The target is the active site of a 4-hydroxybenzoyl-CoA thioesterase family protein from Prochlorococcus.

Target sequence: MKKIWKINKVVLPQHSDHAGVMWHGTYFNWLEEGRIDALSKAGINYVDLTNYGFEMPLIETSVKYIKPLLLGEKITIETQFNISKSPKIKIYSKFVNESKNVLTKAEVTLTLINKNNFSIIRNRPDFISNAFLELNG

Starting binder sequence: HRLNFGAEARFRFFRRPMTEEEMRLYLKAYHTSPFLDLQGEALRALSAASSPEERERIEAEYDARFREFLREFGRRLRQ

Predicted structure:
Amino acid sequence: MKKIWKINKVVLPQHSDHAGVMWHGTYFNWLEEGRIDALSKAGINYVDLTNYGFEMPLIETSVKYIKPLLLGEKITIETQFNISKSPKIKIYSKFVNESKNVLTKAEVTLTLINKNNFSIIRNRPDFISNAFLELNG
Amino acid sequence: HRLNFGAEARFRFFRRPMTEEEMRLYLKAYHTSPFLDLQGEALRALSAASSPEERERIEAEYDARFREFLREFGRRLRQ
């Protein structure tokens, strides 16, 4: 059974443009907050990751916009990780409202790299591999 | 406000490996509002694409636009 990591948000006026349409940056930022929160709960503070010389750039985004997010809605962001020996890290997210309707589905792909020379990390240090096992569930 | 609800869009930020300079700039730029607006524009265009050929053309167009964005972003950082 895959672990589902959760954070909660409320749709506020700053999250939309002048026409009342959700700004793309809101989707992007909430996806990132969801995975950073999960990383922290799994034992990796993102600041520590960068201080130890690592980065996790996003290289691919896939989004399915099912229904609009409405002002005042309480949104649960559900995040699941698919991490293997592959250097690509696949992350699946859903934005779900209080009525349990799925409003957005997203898939992002990250890689783990050396922050200084940008080489792909293929042999993960123990603190990272242990956290990655916890993220998978 | 022109999201195609029900449609899926997939976007790969770079169709070829990033140079060291491009990666450094990307890591600094991708949280900025203008970068996110360009990303949103790309995803909306891809969600409206009707064929694999159109999708390929759109991907090539935005790959070039993201690289130019990063070049301009880097120029401003050095000033």
């Amino acid at each position: 059974m895959k672990k589902i990591w959760k954070i909660n948000k409320v749709v506020l006026p700053q999250h939309s443009d002048h026409a009342g349409v959700m700004w793309h940056g809101t989707y992007f930022n909430w996806l990132e907050e969801g995975r950073i929160d999960a990383l922290s709960k799994a034992g990796i503070n993102y600041v520590d990751l960068t201080n130890y010389g690592f980065e996790m750039p996003l290289i691919e985004t896939s989004v399915k916009y099912i229904k609009p997010l409405l002002l005042g809605e309480k949104i649960t962001i559900e995040t699941q990780f698919n991490i293997s020996k592959s250097p690509k890290i696949k992350i699946y997210s859903k934005f779900v409202n209080e009525s349990k309707n799925v409003l957005t589905k997203a898939e992002v792909t990250l890689t783990l790299i050396n922050k200084n020379n940008f080489s792909i990390i293929r042999n993960r240090p123990d603190f990272i591999s242990n956290a990655f096992l916890e993220l998978n569930g | 406000h022109r999201l195609n609800f029900g449609a899926e869009a997939r976007f790969r930020f770079f169709r070829r490996p990033m140079t060291e300079e491009e990666m450094r700039l990307y890591l600094k730029a991708y949280h900025t509002s203008p970068f996110l607006d360009l990303q949103g524009e790309a995803l909306r265009a891809l969600s409206a694409a009707s064929s694999p050929e159109e999708r390929e053309r759109i991907e090539a167009e935005y790959d070039a636009r993201f690289r130019e964005f990063l070049r301009e972003f880097g120029r401003r950082l050095r000033q």

Every structure and outcome here is a computed view of the interface, not a laboratory measurement.

The first variant changes binder Arg10 to Ala and Tyr30 to Trp. Arg10, on the binder's strand, forms salt bridges with target Glu60 and Glu107, while Tyr30, in the first helix, rests against target Phe28. The variant ranks lower than the starting design. Ala10 only grazes target Ile59, Trp30 lies against target Pro57 and Leu58, and the binder shifts, taking its Leu3 and Phe5 off target Tyr65. Either the lost charge pairing or the larger ring could be responsible.

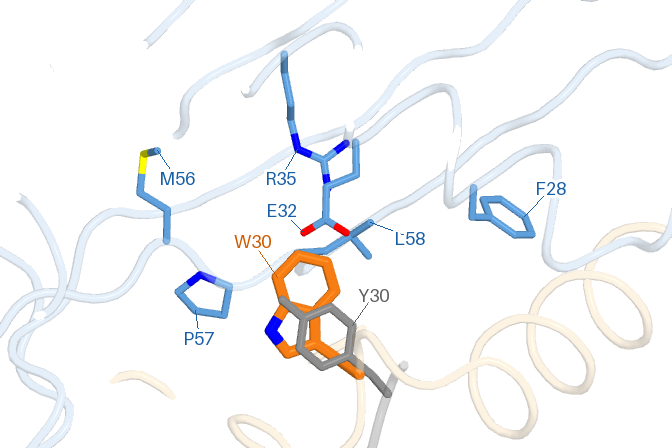
Binder Tyr30 to Trp near target Phe28, Pro57 and Leu58, with the old side chain gray, the new one orange and target residues blue. The close-ups each come from a single predicted structure, whose polar contacts are dashed; only those that persist from model to model count as bonds in the text.

Next, binder Ala7 goes to Leu and Ser33 to Phe. Ala7 makes a backbone hydrogen bond from the strand to target Tyr65, and Ser33, in the second helix, touches target Trp23. This pair is computed to be unfavorable, so the starting design remains the running best. Phe33 reaches target Trp23 and Gly25, but binder Leu36 loses both, and Leu7 lacks the backbone bond. The added bulk may disturb the strand pairing, the seating of the helix, or both.

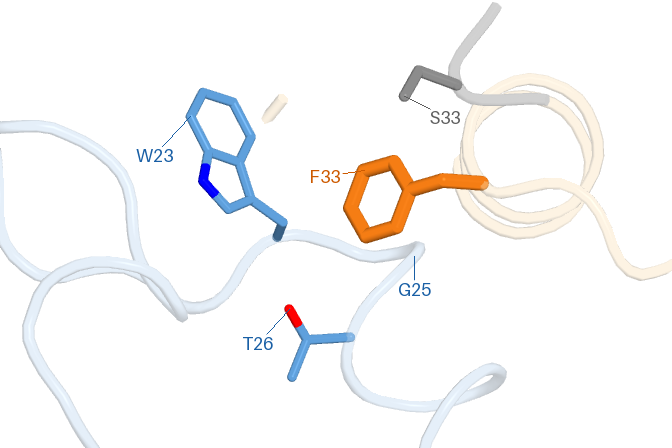
Binder Ser33 to Phe, beside target Trp23, Gly25 and Thr26.

Two replacements in the binder's second helix follow, Leu36 to His and Leu43 to Met. Leu36 sits against target Trp23, Gly25 and Phe28, while Leu43 only skims the target. The variant ranks much higher and becomes the running best. His36 hydrogen-bonds to target Asn29 and contacts Phe28 and Glu32, and Met43 reaches target Phe28, Thr61, Ser62, Val63 and Tyr65. A polar ring among polar neighbors and a longer, flexible nonpolar chain plausibly outweigh the hydrogen bonds lost to target Trp23 and His24, though their contributions cannot be separated.

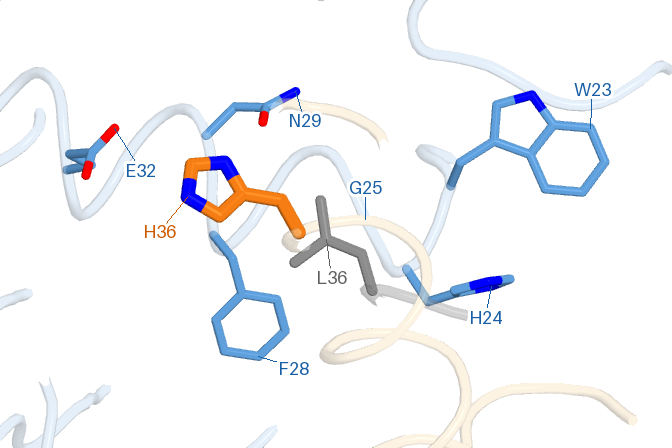
Binder Leu36 to His, with target Trp23, Phe28, Asn29 and Glu32.

With His36 and Met43 in place, binder Ala7 changes to Tyr, Arg10 to Leu and Leu27 to Arg. Ala7 bonds to the backbone of target Tyr65, Arg10 pairs with target Glu60, and Leu27, in the first helix, nestles among target Glu55, Pro57, Ile113, Lys115 and Phe118. The result ranks far lower, and the binder can no longer be placed reliably. Crowding the strand, removing a salt bridge and pushing a charge into a partly nonpolar patch are all possible causes.

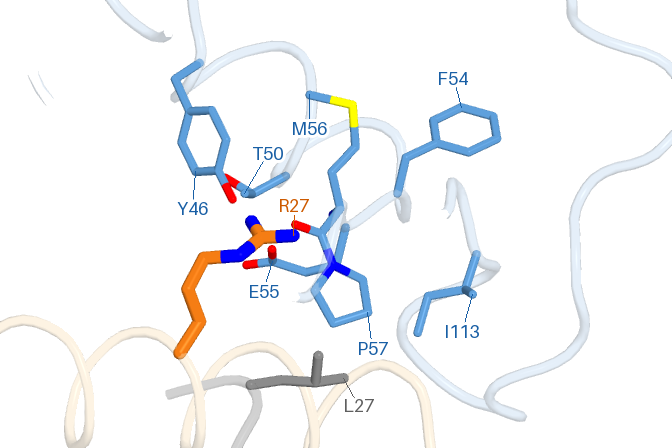
Binder Leu27 to Arg, overlaid on the earlier design's pose near target Glu55, Pro57 and Ile113.

Another variant takes binder Ala9 to Tyr and Ser33 to Thr. Ala9 pairs its backbone with target Val63, and Ser33 now only brushes target Asn29. The change is computed to be strongly unfavorable. Tyr9 keeps the backbone bond and adds contact with target Tyr65, while Thr33 has no stable partner. Binder His36 loses target Glu32, and binder Glu41 loses target His24. The new ring may unsettle the second helix, but the contacts do not clearly explain so large a drop.

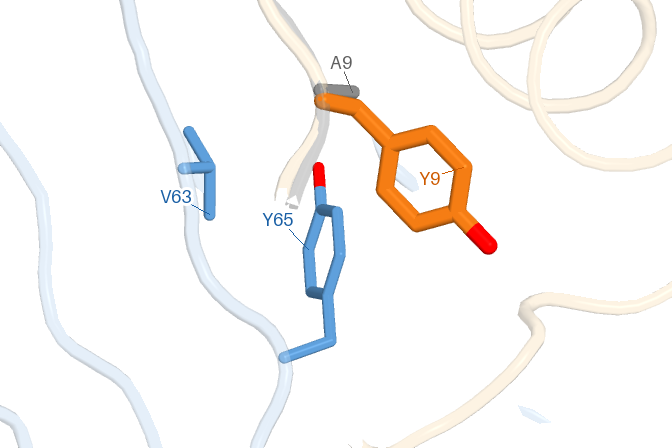
Binder Ala9 to Tyr, next to target Val63 and Tyr65.

Binder Arg12 to Ala is then paired with Met43 to Glu. Arg12 lies against target Glu60 from the strand, and Met43 covers target Phe28 and part of the target strand. The pair ranks far below the running best. Ala12 still touches Glu60, and Glu43 hydrogen-bonds to target Thr61 and keeps Phe28 and Tyr65, but gives up Ser62 and Val63. A likely cost is a carboxylate partly shielded from water among nonpolar groups, although the loss of arginine may also matter.

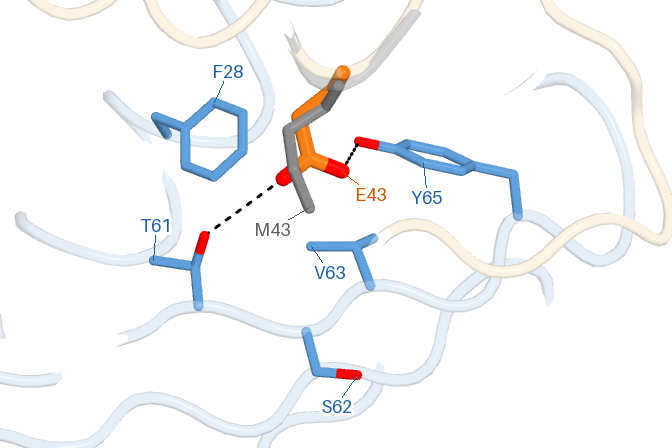
Binder Met43 to Glu, among target Phe28, Thr61, Val63 and Tyr65.

The next variant changes binder Glu8 to Gln, Glu20 to Asp and Arg24 to Met. On the strand, Glu8 hydrogen-bonds to target Ser62 and touches Lys64, while Glu20 and Arg24 meet target Phe118 from the first helix. The rank is essentially unchanged, and none of the replacements is kept. Gln8 and Asp20 preserve the old contacts, and Met24 hardly reaches Phe118. Neither the charge at position 8 nor the Arg24 contact seems essential.

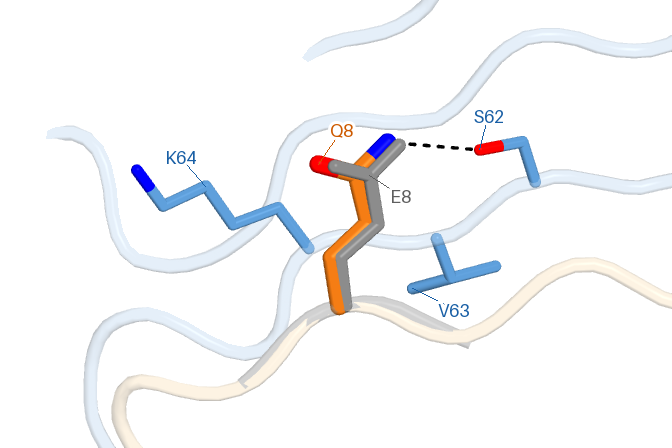
Binder Glu8 to Gln, alongside target Ser62, Val63 and Lys64.

Binder Phe11 to His, Tyr26 to Trp and Arg44 to Tyr come together. Phe11 pairs its backbone with target Thr61. Tyr26, in the first helix, touches target Pro57 and hydrogen-bonds to the Leu58 backbone, and Arg44, in the second, grazes target His24. This combination ranks much lower and yields no dependable placement. Tryptophan lacks the tyrosine hydroxyl, and the Phe11 ring may support the binder's own fold, but neither explanation is tested alone.

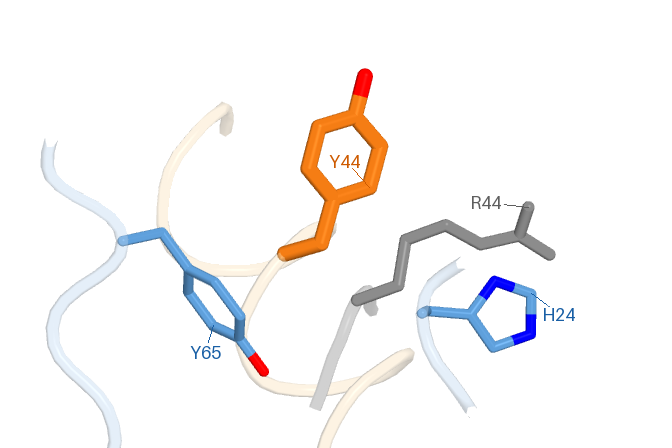
Binder Arg44 to Tyr, overlaid on the earlier design's pose near target His24 and Tyr65.

In the following variant, binder Leu3 goes to Ile and Tyr30 to Gln. Leu3, in a loop, touches target His24, Tyr27 and Tyr65. Tyr30 now hydrogen-bonds to target Tyr46, Glu55 and the Met56 backbone, and leans on Pro57 and Leu58. The variant is computed to be favorable, and both replacements are carried forward. Ile3 keeps the same partners, Gln30 bonds to target Glu55 and the Leu58 backbone, and binder His31 gains a bond to Glu55. A slimmer amide may suit these polar groups, though Ile3 could also contribute.

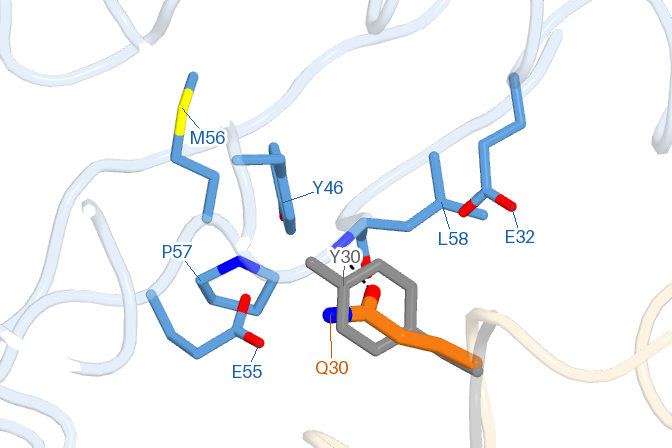
Binder Tyr30 to Gln, with target Tyr46, Glu55, Met56 and Leu58.

Binder Asn4 then changes to Arg and Met23 to Phe. Asn4, in the loop, scarcely meets target Tyr65, and Met23, in the first helix, touches target Phe118. The variant ranks about level with the running best, which stands. Arg4 remains peripheral. Phe23 adds target Pro57 and Ile113, but binder Tyr26 loses Pro57 and binder Gln30 loses its bond to target Glu55, so gains and losses may cancel.

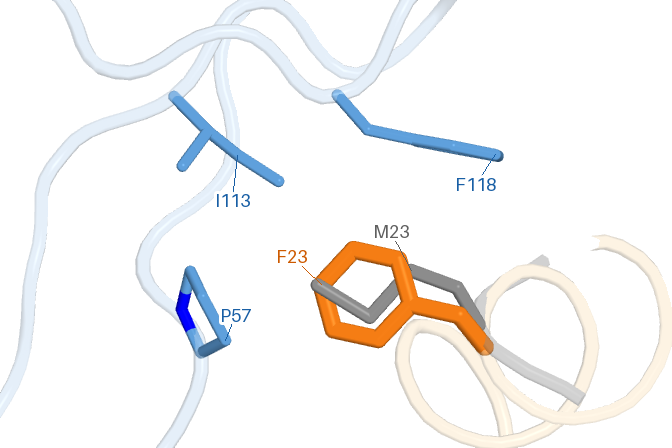
Binder Met23 to Phe, facing target Pro57, Ile113 and Phe118.

Binder Phe5 to Tyr is tried with Phe11 to Lys. From the loop, Phe5 lies along target Tyr65, Ile66, Lys67 and Pro68, while Phe11 bonds to the backbone of target Thr61. The outcome is computed to be highly unfavorable, with no trustworthy arrangement of the complex. Both variants that make position 11 polar end this way, which suggests a need for its nonpolar ring, although each carries other replacements.

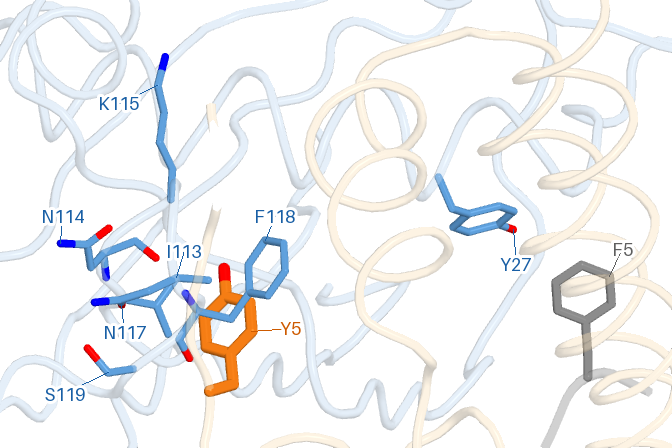
Binder Phe5 to Tyr, overlaid on the earlier design's pose, with target Tyr27, Ile113, Lys115 and Phe118 drawn.

Binder Met23 to Phe returns, now with Arg65 to Lys. Met23 touches target Phe118, and Arg65, in the third helix, has no lasting contact with the target. The rank hardly moves, and neither replacement is kept. Phe23 again gains target Pro57 and Ile113 while binder Tyr26 and Gln30 lose the same contacts as before. Lys65 stays out of the interface, so the same even trade seems likely.

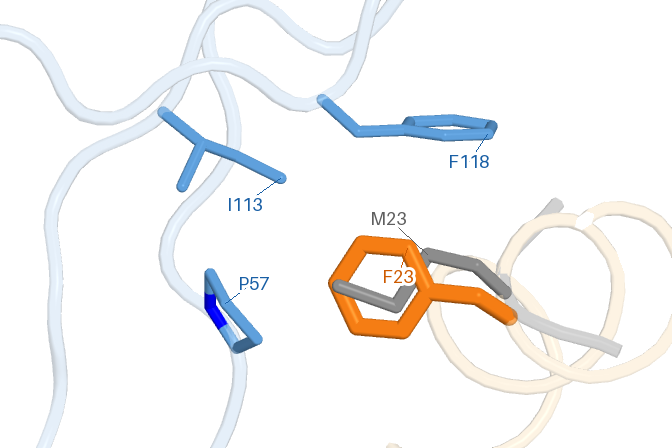
Binder Met23 to Phe, shown against target Pro57, Ile113 and Phe118.

A further variant combines binder Glu20 to Ala, Met23 to Phe and Ser33 to Pro. Glu20 and Met23 both touch target Phe118, and Ser33 brushes target Asn29. It ranks about the same, leaving the running best unchanged. Ala20 nearly loses Phe118, Phe23 repeats its exchange of contacts, and Pro33 stays marginal. Positions 20 and 33 appear tolerant, which makes Tyr9 the likelier cause of the earlier drop with Thr33.

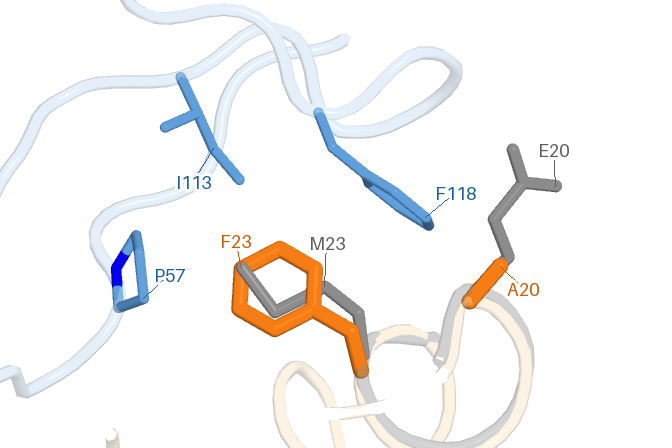
Binder Met23 to Phe and Glu20 to Ala, near target Pro57, Ile113 and Phe118.

Binder Met23 to Phe is next joined by Gln30 to Arg. Met23 rests on target Phe118, and Gln30 bonds to target Glu55 and the Leu58 backbone. This variant ranks far lower. Phe23 makes its usual contacts. Arg30 forms a salt bridge with target Glu55 and bonds to Tyr46 and the Met56 backbone, but comes close to the positive target Arg35. The binder shifts, and its Ile3 leaves target His24, Tyr27 and Tyr65. Since the other Phe23 variants are neutral, Arg30 is the probable cause, perhaps through repulsion and extra length.

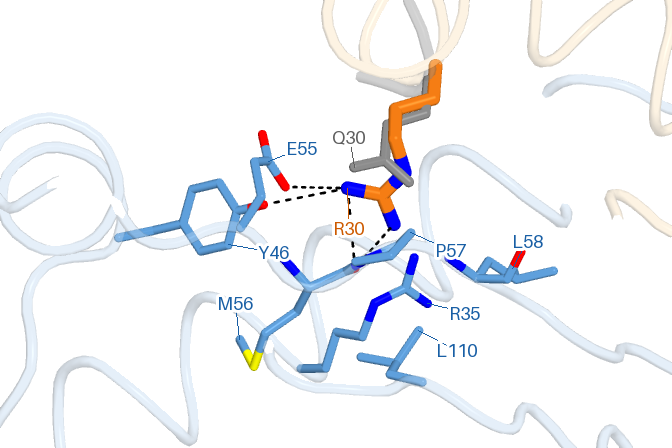
Binder Gln30 to Arg, among target Arg35, Tyr46, Glu55 and Met56.

Another variant changes binder Arg12 to Ser, Gln39 to Leu and Arg44 to Ala. Arg12 now forms a salt bridge with target Glu60. In the second helix, Gln39 touches target Phe28 and Arg44 grazes target His24. The variant ranks higher and becomes the running best. Ser12 hydrogen-bonds to Glu60, Leu39 spans target Phe28 and Thr61, and Ala44 settles against His24. The binder's Glu41 backbone also bonds to His24, and its Phe5 trades target Ile66 for Val21. Compact nonpolar side chains may let the helix sit closer, though no single replacement can take the credit.

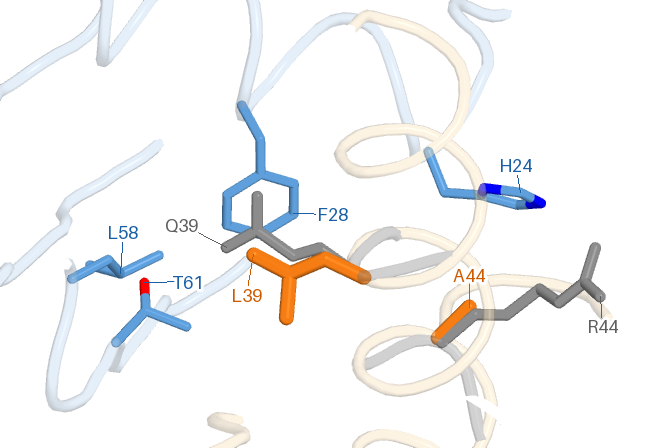
Binder Gln39 to Leu and Arg44 to Ala, with target His24, Phe28, Leu58 and Thr61.

From there, binder Arg10 goes to His, Leu27 to Tyr and Met43 to Tyr. Arg10 pairs with target Glu60, Leu27 occupies the patch around target Pro57 and Ile113, and Met43 touches target Phe28 and Thr61 through Val63. The set is computed to be strongly unfavorable and is not kept. His10 holds Glu60 by a hydrogen bond in place of the salt bridge, Tyr27 loses target Lys115, and Tyr43 adds target Tyr65 and a bond to the Thr61 backbone. Binder Ser12 loses Glu60, and binder Met23 loses Pro57. The missing charge pair or crowding by the rings could explain the drop.

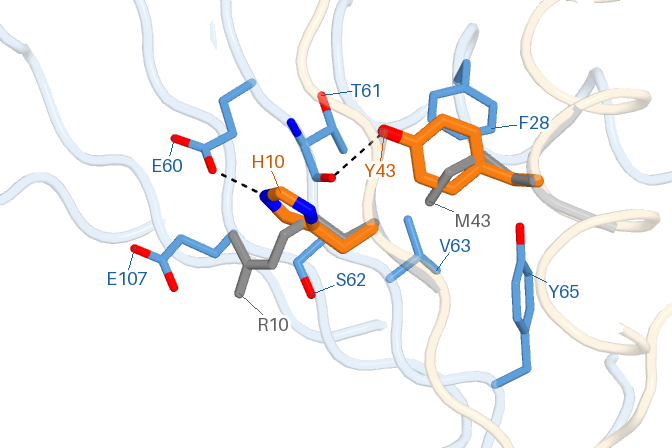
Binder Met43 to Tyr and Arg10 to His, near target Phe28, Glu60, Thr61 and Tyr65.

The best design overall ranks far higher than the start and carries Leu3 to Ile, Arg12 to Ser, Tyr30 to Gln, Leu36 to His, Gln39 to Leu, Leu43 to Met and Arg44 to Ala. Its interface is predicted with confidence.

Final binder sequence: HRINFGAEARFSFFRRPMTEEEMRLYLKAQHTSPFHDLLGEAMAALSAASSPEERERIEAEYDARFREFLREFGRRLRQ

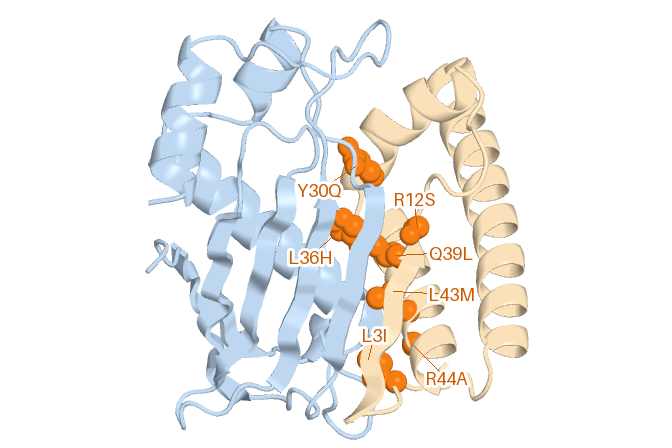
The whole final complex, with the target pale blue, the binder pale orange and side chains that differ from the start as orange spheres.

The predictions favor a binder whose residues 6 to 13 pair, backbone to backbone, with target Ile59, Thr61, Val63 and Tyr65. Along this stretch they favor small residues at 7 and 9, arginine at 10 opposite target Glu60, and phenylalanine at 11, with serine fitting at 12. Nonpolar Ile3 and Phe5 in the binder's loop cover target Tyr65.

In the binder's first helix, the favored pattern is Tyr26 and Leu27 around target Pro57, with neutral hydrogen-bonding Gln30 and neighboring His31 facing target Glu55. In the second, it is His36 bonding to target Asn29, nonpolar Leu39 and Met43 over target Phe28 and Thr61, and small Ala44 against target His24. Binder positions 4, 20, 23, 24 and 65 tolerate the replacements tried.

Because every variant combines replacements, these preferences are inferences. On that basis, the predictions disfavor bulk at binder positions 7 and 9, loss of Arg10, polar residues at 11, and charged side chains or large rings at 27, 30 and 43.